This site on a DUF2511 domain-containing protein from Pseudomonas asks a nanobody to solve two problems at once. Part of the surface is greasy, which rewards close-fitting nonpolar side chains. Threaded through it are carboxylates, side-chain amides and exposed strand backbone, all of which want a charged or hydrogen-bonding partner. A binder has to place both kinds of chemistry within a few residues of each other, mostly from its first and third CDR loops.

Every effect described here rests on how a structure prediction model rates the interface, and the structures are modelled too, so nothing has been measured.

Target, which may be one domain of the full protein: MIQGLKFTVITVCVLAAFNCAAGTKTQTVSRVDFAEAWPFTVDSVDLTCEGPSPKALARTDDGTVYALNGSARSAAKSRGWADGRDITKPSPTMPSVKMDYSNIVQIAQELCQGS
Starting nanobody: EVQLVESGGGLVQPGGSLRLSCAASGRTSSLQLMAWFRQAPGQEREFVAGINLKSGRTLYADSVRGRFTNSRDNSKNTLYLQMNSLRAEDTAVYYCAATLIPNLLLIQRPERIHYWGQGTLVTVSS

Modelled complex:
Amino acid sequence: MIQGLKFTVITVCVLAAFNCAAGTKTQTVSRVDFAEAWPFTVDSVDLTCEGPSPKALARTDDGTVYALNGSARSAAKSRGWADGRDITKPSPTMPSVKMDYSNIVQIAQELCQGS
Amino acid sequence: EVQLVESGGGLVQPGGSLRLSCAASGRTSSLQLMAWFRQAPGQEREFVAGINLKSGRTLYADSVRGRFTNSRDNSKNTLYLQMNSLRAEDTAVYYCAATLIPNLLLIQRPERIHYWGQGTLVTVSS
């Protein structure tokens, strides 16, 4: 029962080392989680966060890291991050703007919390 | 940050009733789903009941369907669990849970929960 679940906080620690790059929390989110509200052009992303000015980040399967919030975007040039809006779909109700992903930013920001 | 605070646990006889409350505070506007989980000694935390905060749709574990009812006070950011026809196997610590993920079918997965309460003990005993 305490199976793959443990493991929301250590998903990237698939390696059996107990030192699992400790402290780096990730959460995968995908189209299934959000259904029609899924905002990205890819099917899933791995969310991470860098604090203390929480920088919300998404990594795609090809290894590219995308900045999701203003704090992350301001550091993106020096960190080699792309802009999350580059992988965000146009809003179905207002096609001139991108879909909202504020829930996903909040999910990522929670990964910066002490637990 | 979201804080969830449960109340209403206690000792009750088999066949009795109890109502749990969960008050949510903080950055609650982005919450999509809330749920109750429970954990008996020596067991995994298990899903009890969930509700979609936008639509009001509910989902229940088979073991509680027909006996437990989720409801919500729209004016107070409070989730209730009405527990009727209580049995000894309902004895557990009950946890309020909330998630930013909108797919109700996934509420049953603890790894999709972003916020947990501290728990409130329910004891069903003669």

Numbering is sequential along each chain as shown, not an antibody scheme. On the target, the site combines a strand (Gln27 to Val29), the stretch Val32 to Ala35, and a helix running from Ser102 to Glu110. In the starting model, CDR3 does most of the work. The binder's Ile101 and Pro102 cover the target's Phe34, its Arg112 forms a salt bridge with the target's Asp33, and its His114 and Tyr115 reach Gln27 and the helix. From CDR1, Arg27 and Ser30 bond to the helix.

Relative to the starting nanobody, Leu33Ala/Ile101Leu is predicted to make the interaction with the target much weaker. Leu33, in CDR1, has no steady contact with the target, whereas Ile101, in CDR3, sits against the target's Asp33 and Phe34. The model can't place the variant reliably, so there are no new contacts to compare. Loss of Leu33's bulk and the altered shape at 101 could both matter, and the pair can't be separated.

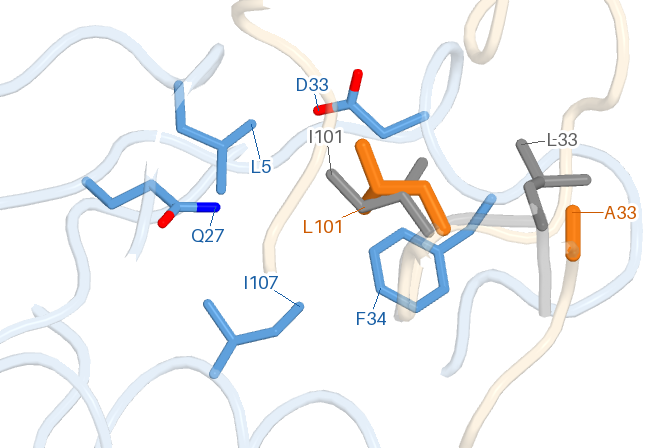
Close-up of Ile101Leu and Leu33Ala, with the old side chains in gray, the new ones in orange and the target's residues, including Asp33, Phe34 and Ile107, in blue. Dashes in these pictures mark polar contacts in a single prediction; a bond that most other predictions lack is treated as absent in the text.

The model suggests that Leu100Ile/Arg112Glu leaves affinity for the target far lower than before. Both positions are in CDR3. Leu100 rests on the target's Gln106 and Ile107 while its backbone bonds to the target's Asn103. Arg112 pairs with the target's Asp33 and also bonds to the backbone of Thr28. The variant has no dependable placement, but a likely problem is charge, since Glu112 would bring a negative group towards Asp33.

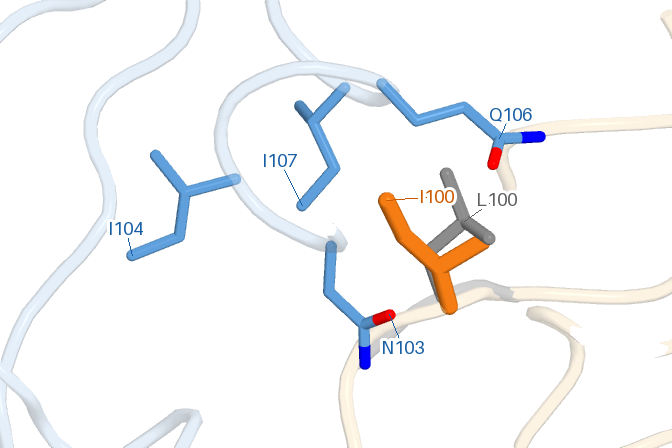
Close-up of Leu100Ile, with the variant laid onto the earlier design's pose, near the target's Asn103, Ile104, Gln106 and Ile107.

Looking at Ser30Thr/Pro102Thr/Leu106Ile/Arg112Pro, the predicted binding verdict is strongly unfavorable. Before the change, Ser30 bonds to the target's Gln106, Pro102 covers Phe34, Leu106 touches Val32 and Asp33, and Arg112 holds Asp33. Afterwards the model settles on no clear arrangement. Proline can't supply the positive charge that Arg112 offers Asp33, which may be part of the cost, but four substitutions at once leave the blame unassigned.

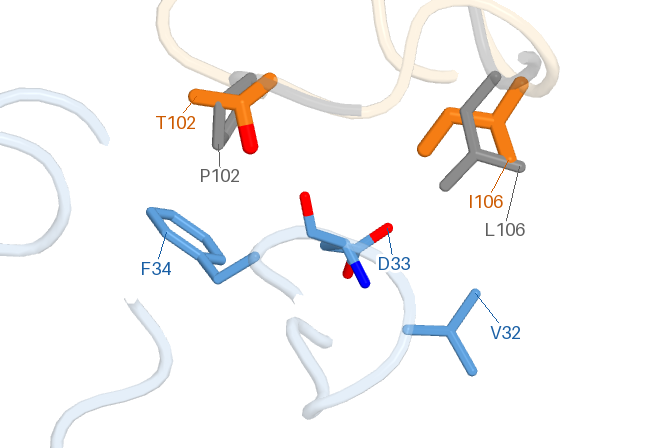
Close-up of Pro102Thr and Leu106Ile, with the variant laid onto the earlier design's pose, near the target's Val32, Asp33 and Phe34.

With Ser30Leu/Tyr115His, the binder appears, in the prediction, to bind the target much more tightly. Ser30 has a single hydrogen bond to the target's Gln106. Leu30 gives that up and instead lies against Ser102, Asn103 and Gln106. In CDR3, Tyr115 bonds to Gln106 and Glu110, and His115 keeps only the bond to Glu110. The larger, greasier side chain at 30 probably covers more of the helix, though the two changes aren't tested apart. This is now the best design so far, and both substitutions carry forward.

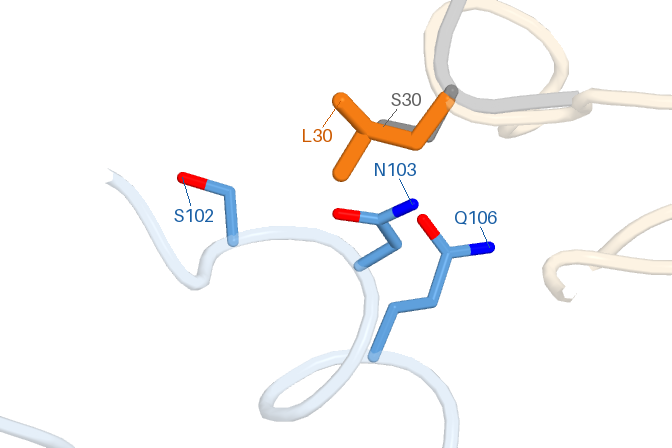
Close-up of Ser30Leu beside the target's Ser102, Asn103 and Gln106.

If Gln32Lys/Arg112Lys is engineered into this binder, the target is expected to find it a much looser partner. Residue 32, in CDR1, makes only marginal contact with the target's Asn103 either way. At 112, Lys keeps the salt bridge with Asp33 but loses the bond to the backbone of Thr28. Positive charge alone may therefore not replace Arg here, although Gln32Lys could also contribute. The best design so far keeps Gln32 and Arg112.

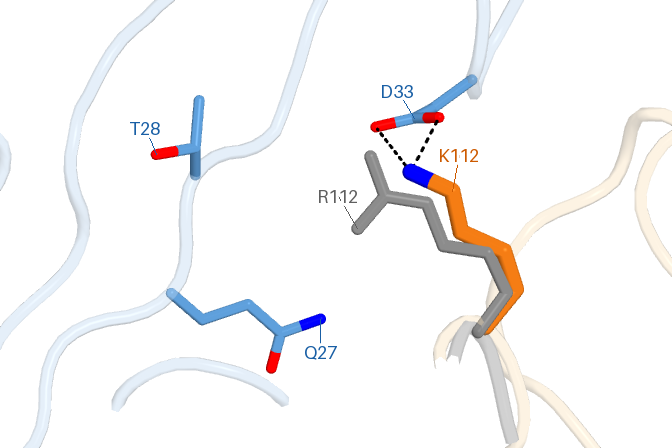
Close-up of Arg112Lys beside the target's Gln27, Thr28 and Asp33.

Relative to the best design so far, Asn103His/His114Phe is predicted to make the interaction with the target much weaker. The binder's Asn103 bonds through its side chain to the backbone of the target's Val32, and backbone to backbone with Asp33. His114 bonds to Gln27 and rests on Ile107. The model gives no trustworthy placement for the variant. Phe114 is greasy enough for Ile107 but has no polar group for Gln27, which is one plausible cost.

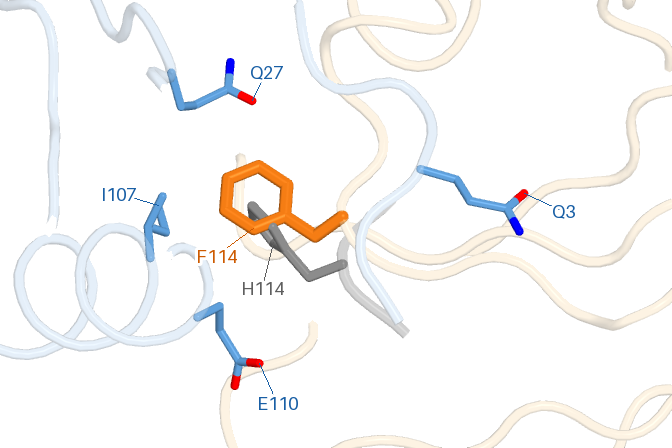
Close-up of His114Phe near the target's Gln3, Gln27, Ile107 and Glu110.

The model suggests that Leu30Gly/Arg112Lys leaves affinity for the target lower than before, a plain drop. Leu30 covers Ser102, Asn103 and Gln106 on the target's helix, while Gly30 leaves only a trace of contact with the last two. Lys112 again holds Asp33 without the bond to the backbone of Thr28. Gly has no side chain to cover the helix, which probably hurts, but the change at 112 may hurt as well.

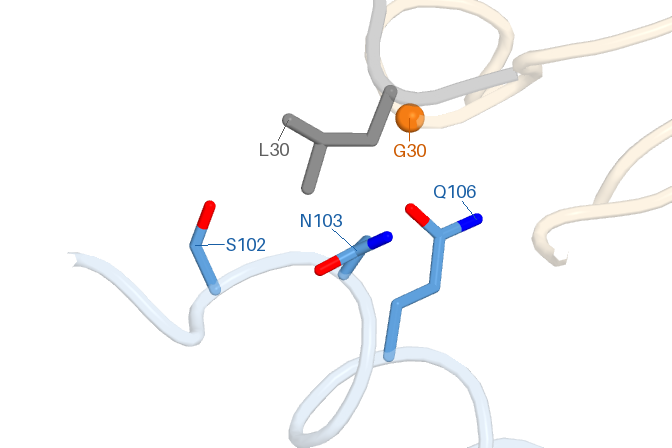
Close-up of Leu30Gly beside the target's Ser102, Asn103 and Gln106.

Looking at Gln32Glu/Leu105Glu, the predicted binding verdict is favorable, by a plain margin. Neither new side chain explains it directly. Glu32 still only grazes the target's Asn103, and residue 105, in CDR3, has no steady contact before or after. Elsewhere, Leu30 gains a backbone bond to Asn103 and Ile101 touches Phe34, while Arg27 loses its contacts with Gln106 and Gln109. The contacts don't settle why the trade pays off. Both Glu substitutions join the best design so far.

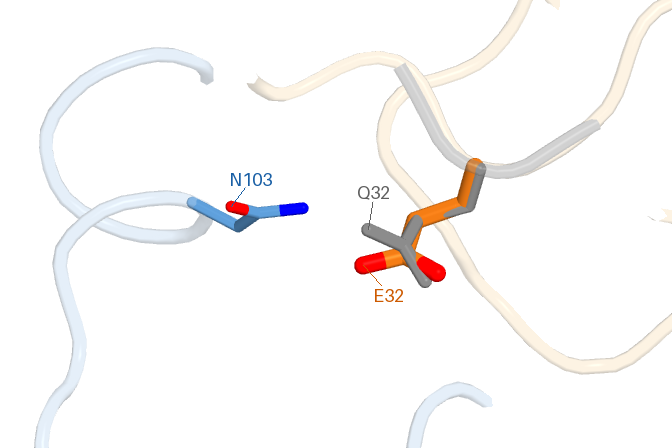
Close-up of Gln32Glu, with the old binder laid onto the new pose, beside the target's Asn103.

With Asn103Leu/His114Tyr, the binder appears, in the prediction, to bind the target much less tightly. Asn103 bonds to the backbone of the target's Val32 and Asp33, and His114 links Gln27 with Ile107. The variant can't be placed with any certainty. Leu103 has no side-chain group able to replace the polar bond to Val32, a likely loss. Tyr114 does have a polar group, so if this position shares the blame, polarity alone isn't what it needs.

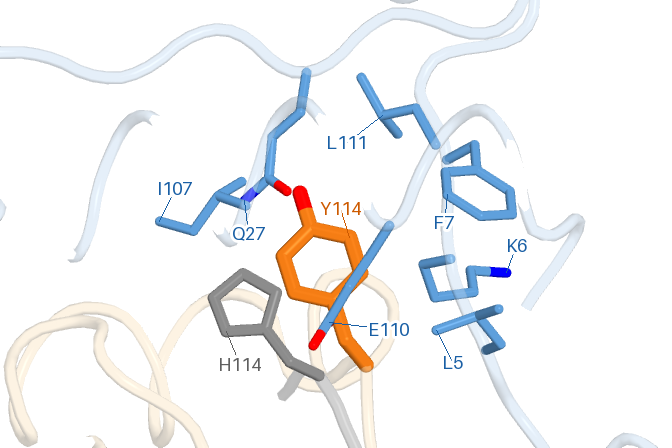
Close-up of His114Tyr, with the variant laid onto the earlier design's pose, near the target's Leu5, Gln27, Ile107 and Glu110.

If Thr28Val/Leu106Arg/Gln108Arg/Glu111Asp is engineered into this binder, the target is expected to find it a tighter partner, by a plain margin. Leu106 touches Val32 and Asp33, and Arg106 stays on Val32 while adding a salt bridge to Asp33. Asp111 swaps contact with the target's Lys6 for a backbone bond to Gln27. Residues 28 and 108 have no steady contact in either version. Opposite charges at Arg106 and Asp33 offer a sensible reason, but not a proven one among four changes. All four are carried forward in the best design so far.

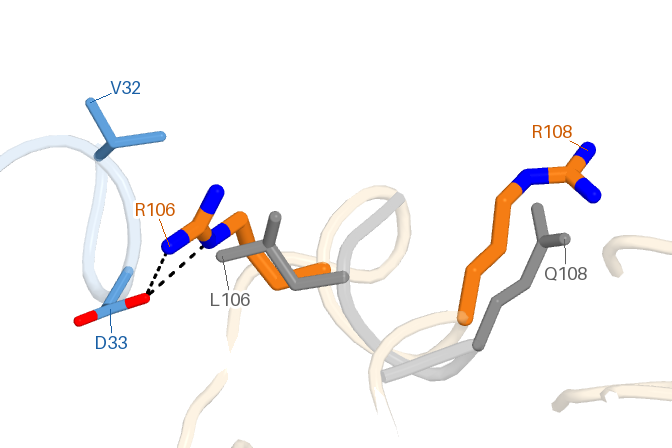
Close-up of Leu106Arg and Gln108Arg near the target's Val32 and Asp33.

Relative to the best design so far, Ile101Phe/Arg106Gly is predicted to make the interaction with the target weaker, by a plain margin. Phe101 actually reaches more of the target, adding Val29 and Ile107 to Asp33 and Phe34. Gly106 touches nothing, so the salt bridge to Asp33 disappears, and Arg112 loses some of its contact there too. Arg27 regains its bonds to Gln106 and Gln109. The lost charge pairing may outweigh these gains.

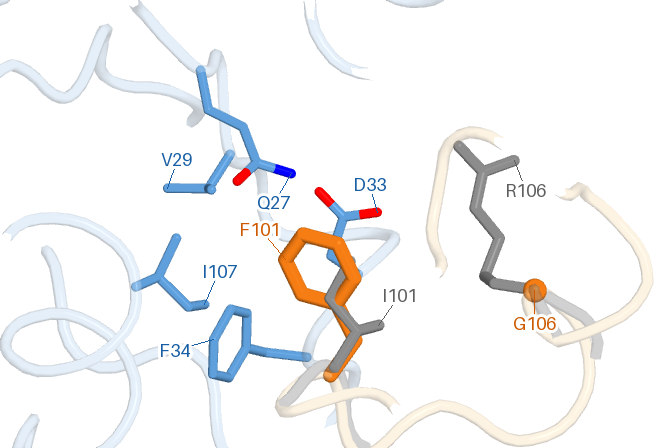
Close-up of Ile101Phe and Arg106Gly, with the old binder laid onto the new pose, near the target's Val29, Asp33, Phe34 and Ile107.

The model suggests that Leu30Ser/His114Leu leaves affinity for the target far lower than before. Ser30 returns to a lone bond with Gln106, giving up Leu30's cover and its backbone bond to the target's Asn103. Leu114 keeps Ile107 and adds Leu5, but drops the bond to Gln27. The backbone bond from Leu100 to Asn103 and the bond from His115 to Glu110 also vanish. Less nonpolar cover at 30 and less polarity at 114 are both plausible causes.

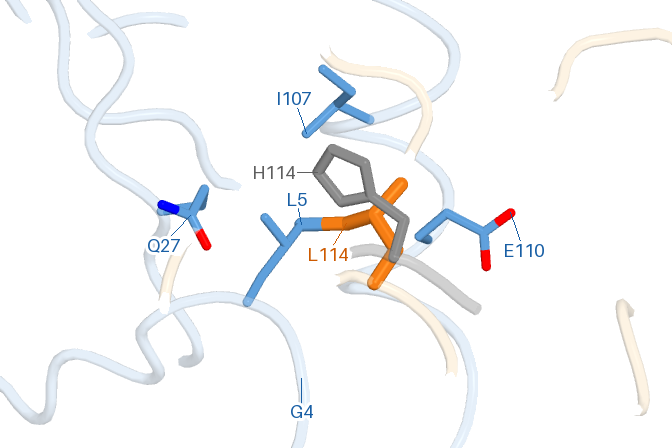
Close-up of His114Leu near the target's Leu5, Gln27, Ile107 and Glu110.

Looking at Leu30Tyr/Asn103Asp, the predicted binding verdict is strongly unfavorable. Tyr30 stays against Gln106 but loses both the contact and the backbone bond with the target's Asn103. Asp103 keeps its backbone bond to Asp33 and loses the side-chain bond to the backbone of Val32. It also sets a negative charge beside the target's negative Asp33, so repulsion is a reasonable suspicion, though Tyr30 may share the cost.

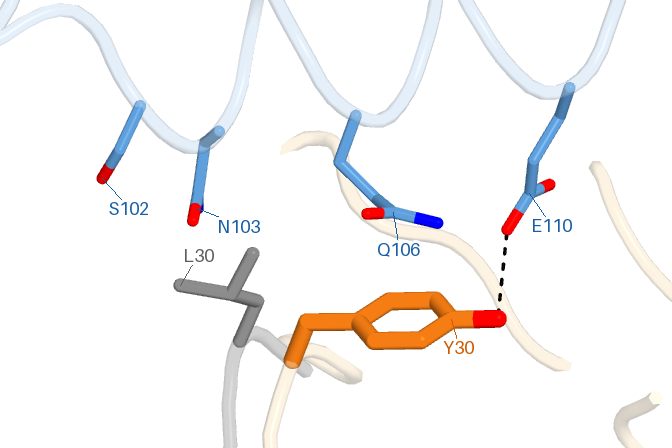
Close-up of Leu30Tyr beside the target's Ser102, Asn103, Gln106 and Glu110.

With Leu30Phe/Ile101Tyr, the binder appears, in the prediction, to bind the target much less tightly. Phe30 still covers Asn103 and Gln106 but loses the backbone bond to Asn103. Tyr101 keeps Asp33 and Phe34 and adds Val29, Ile107 and a hydrogen bond to Gln27. The binder's Asn103 also picks up the target's Ala35. On contacts alone this looks respectable, and they don't explain so large a drop.

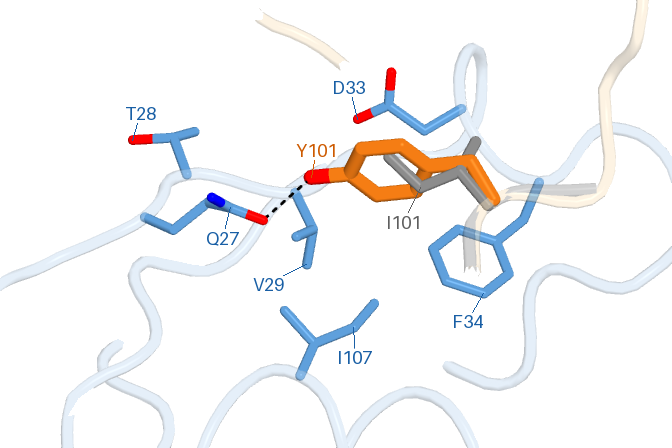
Close-up of Ile101Tyr near the target's Gln27, Val29, Asp33, Phe34 and Ile107.

If Leu30Ile/Leu100Val/Asp111Glu/His114Pro is engineered into this binder, the target is expected to find it a much looser partner. The original residues cover the helix at 30 and 100, bond to Gln27 through the backbone at 111, and bridge Gln27 and Ile107 at 114. No reliable arrangement emerges for the variant. Val100 is smaller than Leu and Pro114 lacks the polar side chain of His, so either could cost something, but the four changes can't be untangled.

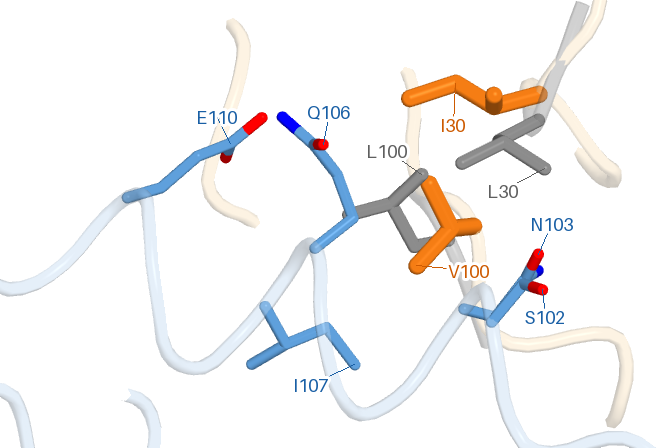
Close-up of Leu100Val and Leu30Ile, with the variant laid onto the earlier design's pose, near the target's Asn103, Gln106, Ile107 and Glu110.

Relative to the best design so far, Leu30Ile/Arg112Glu is predicted to make the interaction with the target weaker, by a plain margin. The whole binder shifts. Ile30 only brushes Gln106 and Glu110, and Glu112 replaces the salt bridge to Asp33 with a backbone bond to Gln27. Ile101 gains Gln27 and Val29, but backbone bonds to the target's Asn103 are lost, as is the binder Asn103's bond to Val32. Reversing the charge opposite Asp33 is a likely contributor.

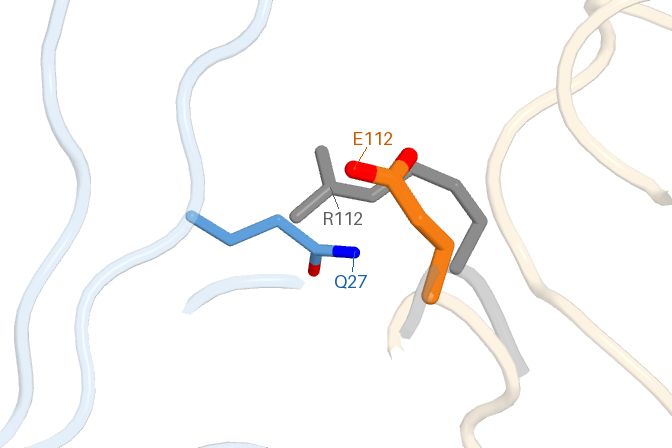
Close-up of Arg112Glu, with the old binder laid onto the new pose, beside the target's Gln27.

The model suggests that Ile101Val/Arg112Gly leaves affinity for the target far lower than before. Val101 still meets Asp33 and Phe34, despite being smaller. Gly112 has no steady contact, so the salt bridge to Asp33 and the bond to the backbone of Thr28 both go. The pose moves, and Arg27 regains a backbone bond to Gln106. Losing Arg's charge looks like the more obvious cost, but Val101 isn't cleared.

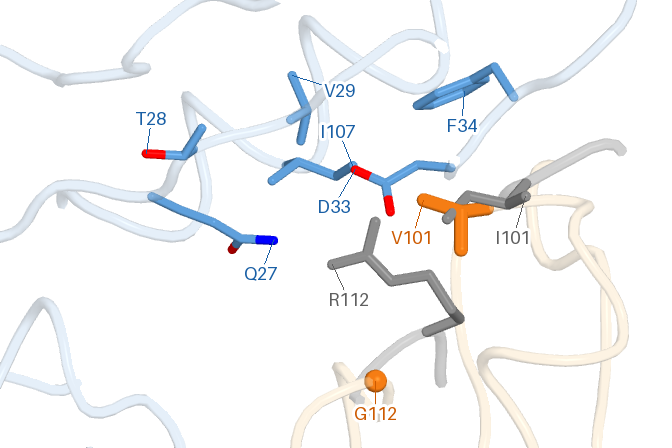
Close-up of Ile101Val and Arg112Gly near the target's Gln27, Thr28, Asp33 and Phe34.

Looking at Leu30Ser/Arg106Gly, the predicted binding verdict is strongly unfavorable. Ser30 again exchanges Leu30's cover of the helix for one bond to Gln106, and Gly106 abandons Val32 and the salt bridge to Asp33. Leu100 loses its backbone bond to the target's Asn103, and Arg112 loses some contact with Asp33. Nonpolar cover and a positive charge go together here, and either loss could matter.

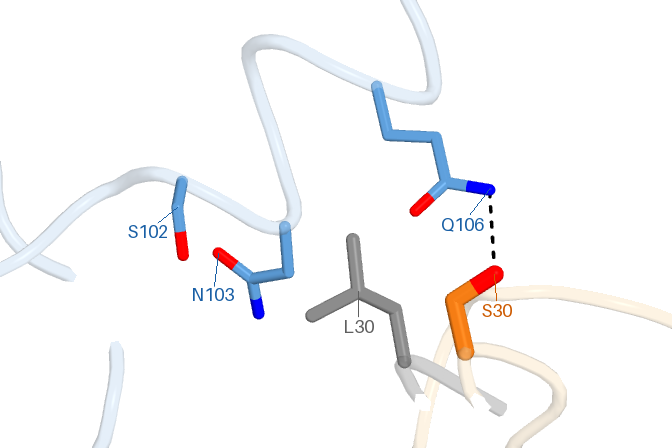
Close-up of Leu30Ser beside the target's Ser102, Asn103 and Gln106.

The best design overall is therefore the one carrying Thr28Val, Ser30Leu, Gln32Glu, Leu105Glu, Leu106Arg, Gln108Arg, Glu111Asp and Tyr115His. It is predicted to bind far more tightly than the starting nanobody.

Best design: EVQLVESGGGLVQPGGSLRLSCAASGRVSLLELMAWFRQAPGQEREFVAGINLKSGRTLYADSVRGRFTNSRDNSKNTLYLQMNSLRAEDTAVYYCAATLIPNLERIRRPDRIHHWGQGTLVTVSS

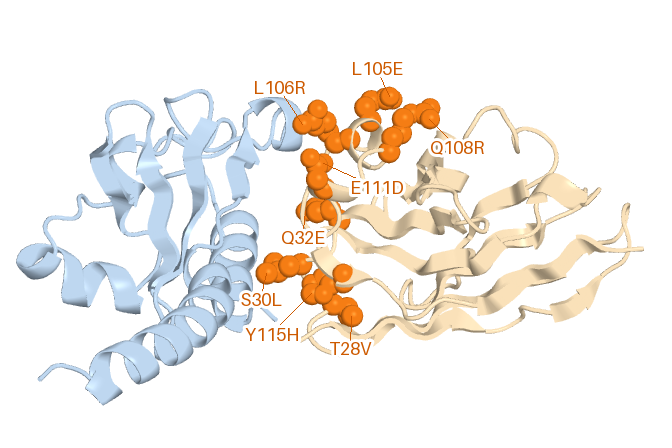
The whole final complex, with the target in pale blue, the binder in pale orange and the side chains that differ from the start as orange spheres.

So what does this target want? The predictions favor positive charge facing the target's Asp33, with Arg at both 106 and 112. At 112, Glu, Pro, Gly and even Lys all appear in weaker designs, so Arg is the safest choice there. At 106, Arg arrives in an improved design, and both designs that replace it with Gly lose ground.

Against the helix, the predictions favor Leu at 30. Gly, Ser, Tyr, Phe and Ile there all occur in weaker designs, so being nonpolar isn't enough on its own. Leu100 also looks worth keeping, since Ile and Val both appear in much weaker designs. Near Phe34, Ile101 and Pro102 are best left alone. Larger side chains at 101 gain contacts without gaining predicted affinity.

The polar positions are just as demanding. Asn103 suits the backbone of Val32 and Asp33, and His, Leu and Asp all coincide with large predicted losses. His114 serves Gln27 and Ile107 together, and Phe, Tyr, Leu and Pro all do badly. His115 keeps a bond to Glu110, but its own value is untested. The same goes for Glu32 and Glu105, which arrive together without an obvious contact to explain them.

What to avoid, then, is negative charge at 103 or 112, loss of side-chain cover at 30, and judging a substitution by how much it touches. Nearly every lesson comes from combined changes, so single substitutions at 30, 106 and 112 would be the most informative next check.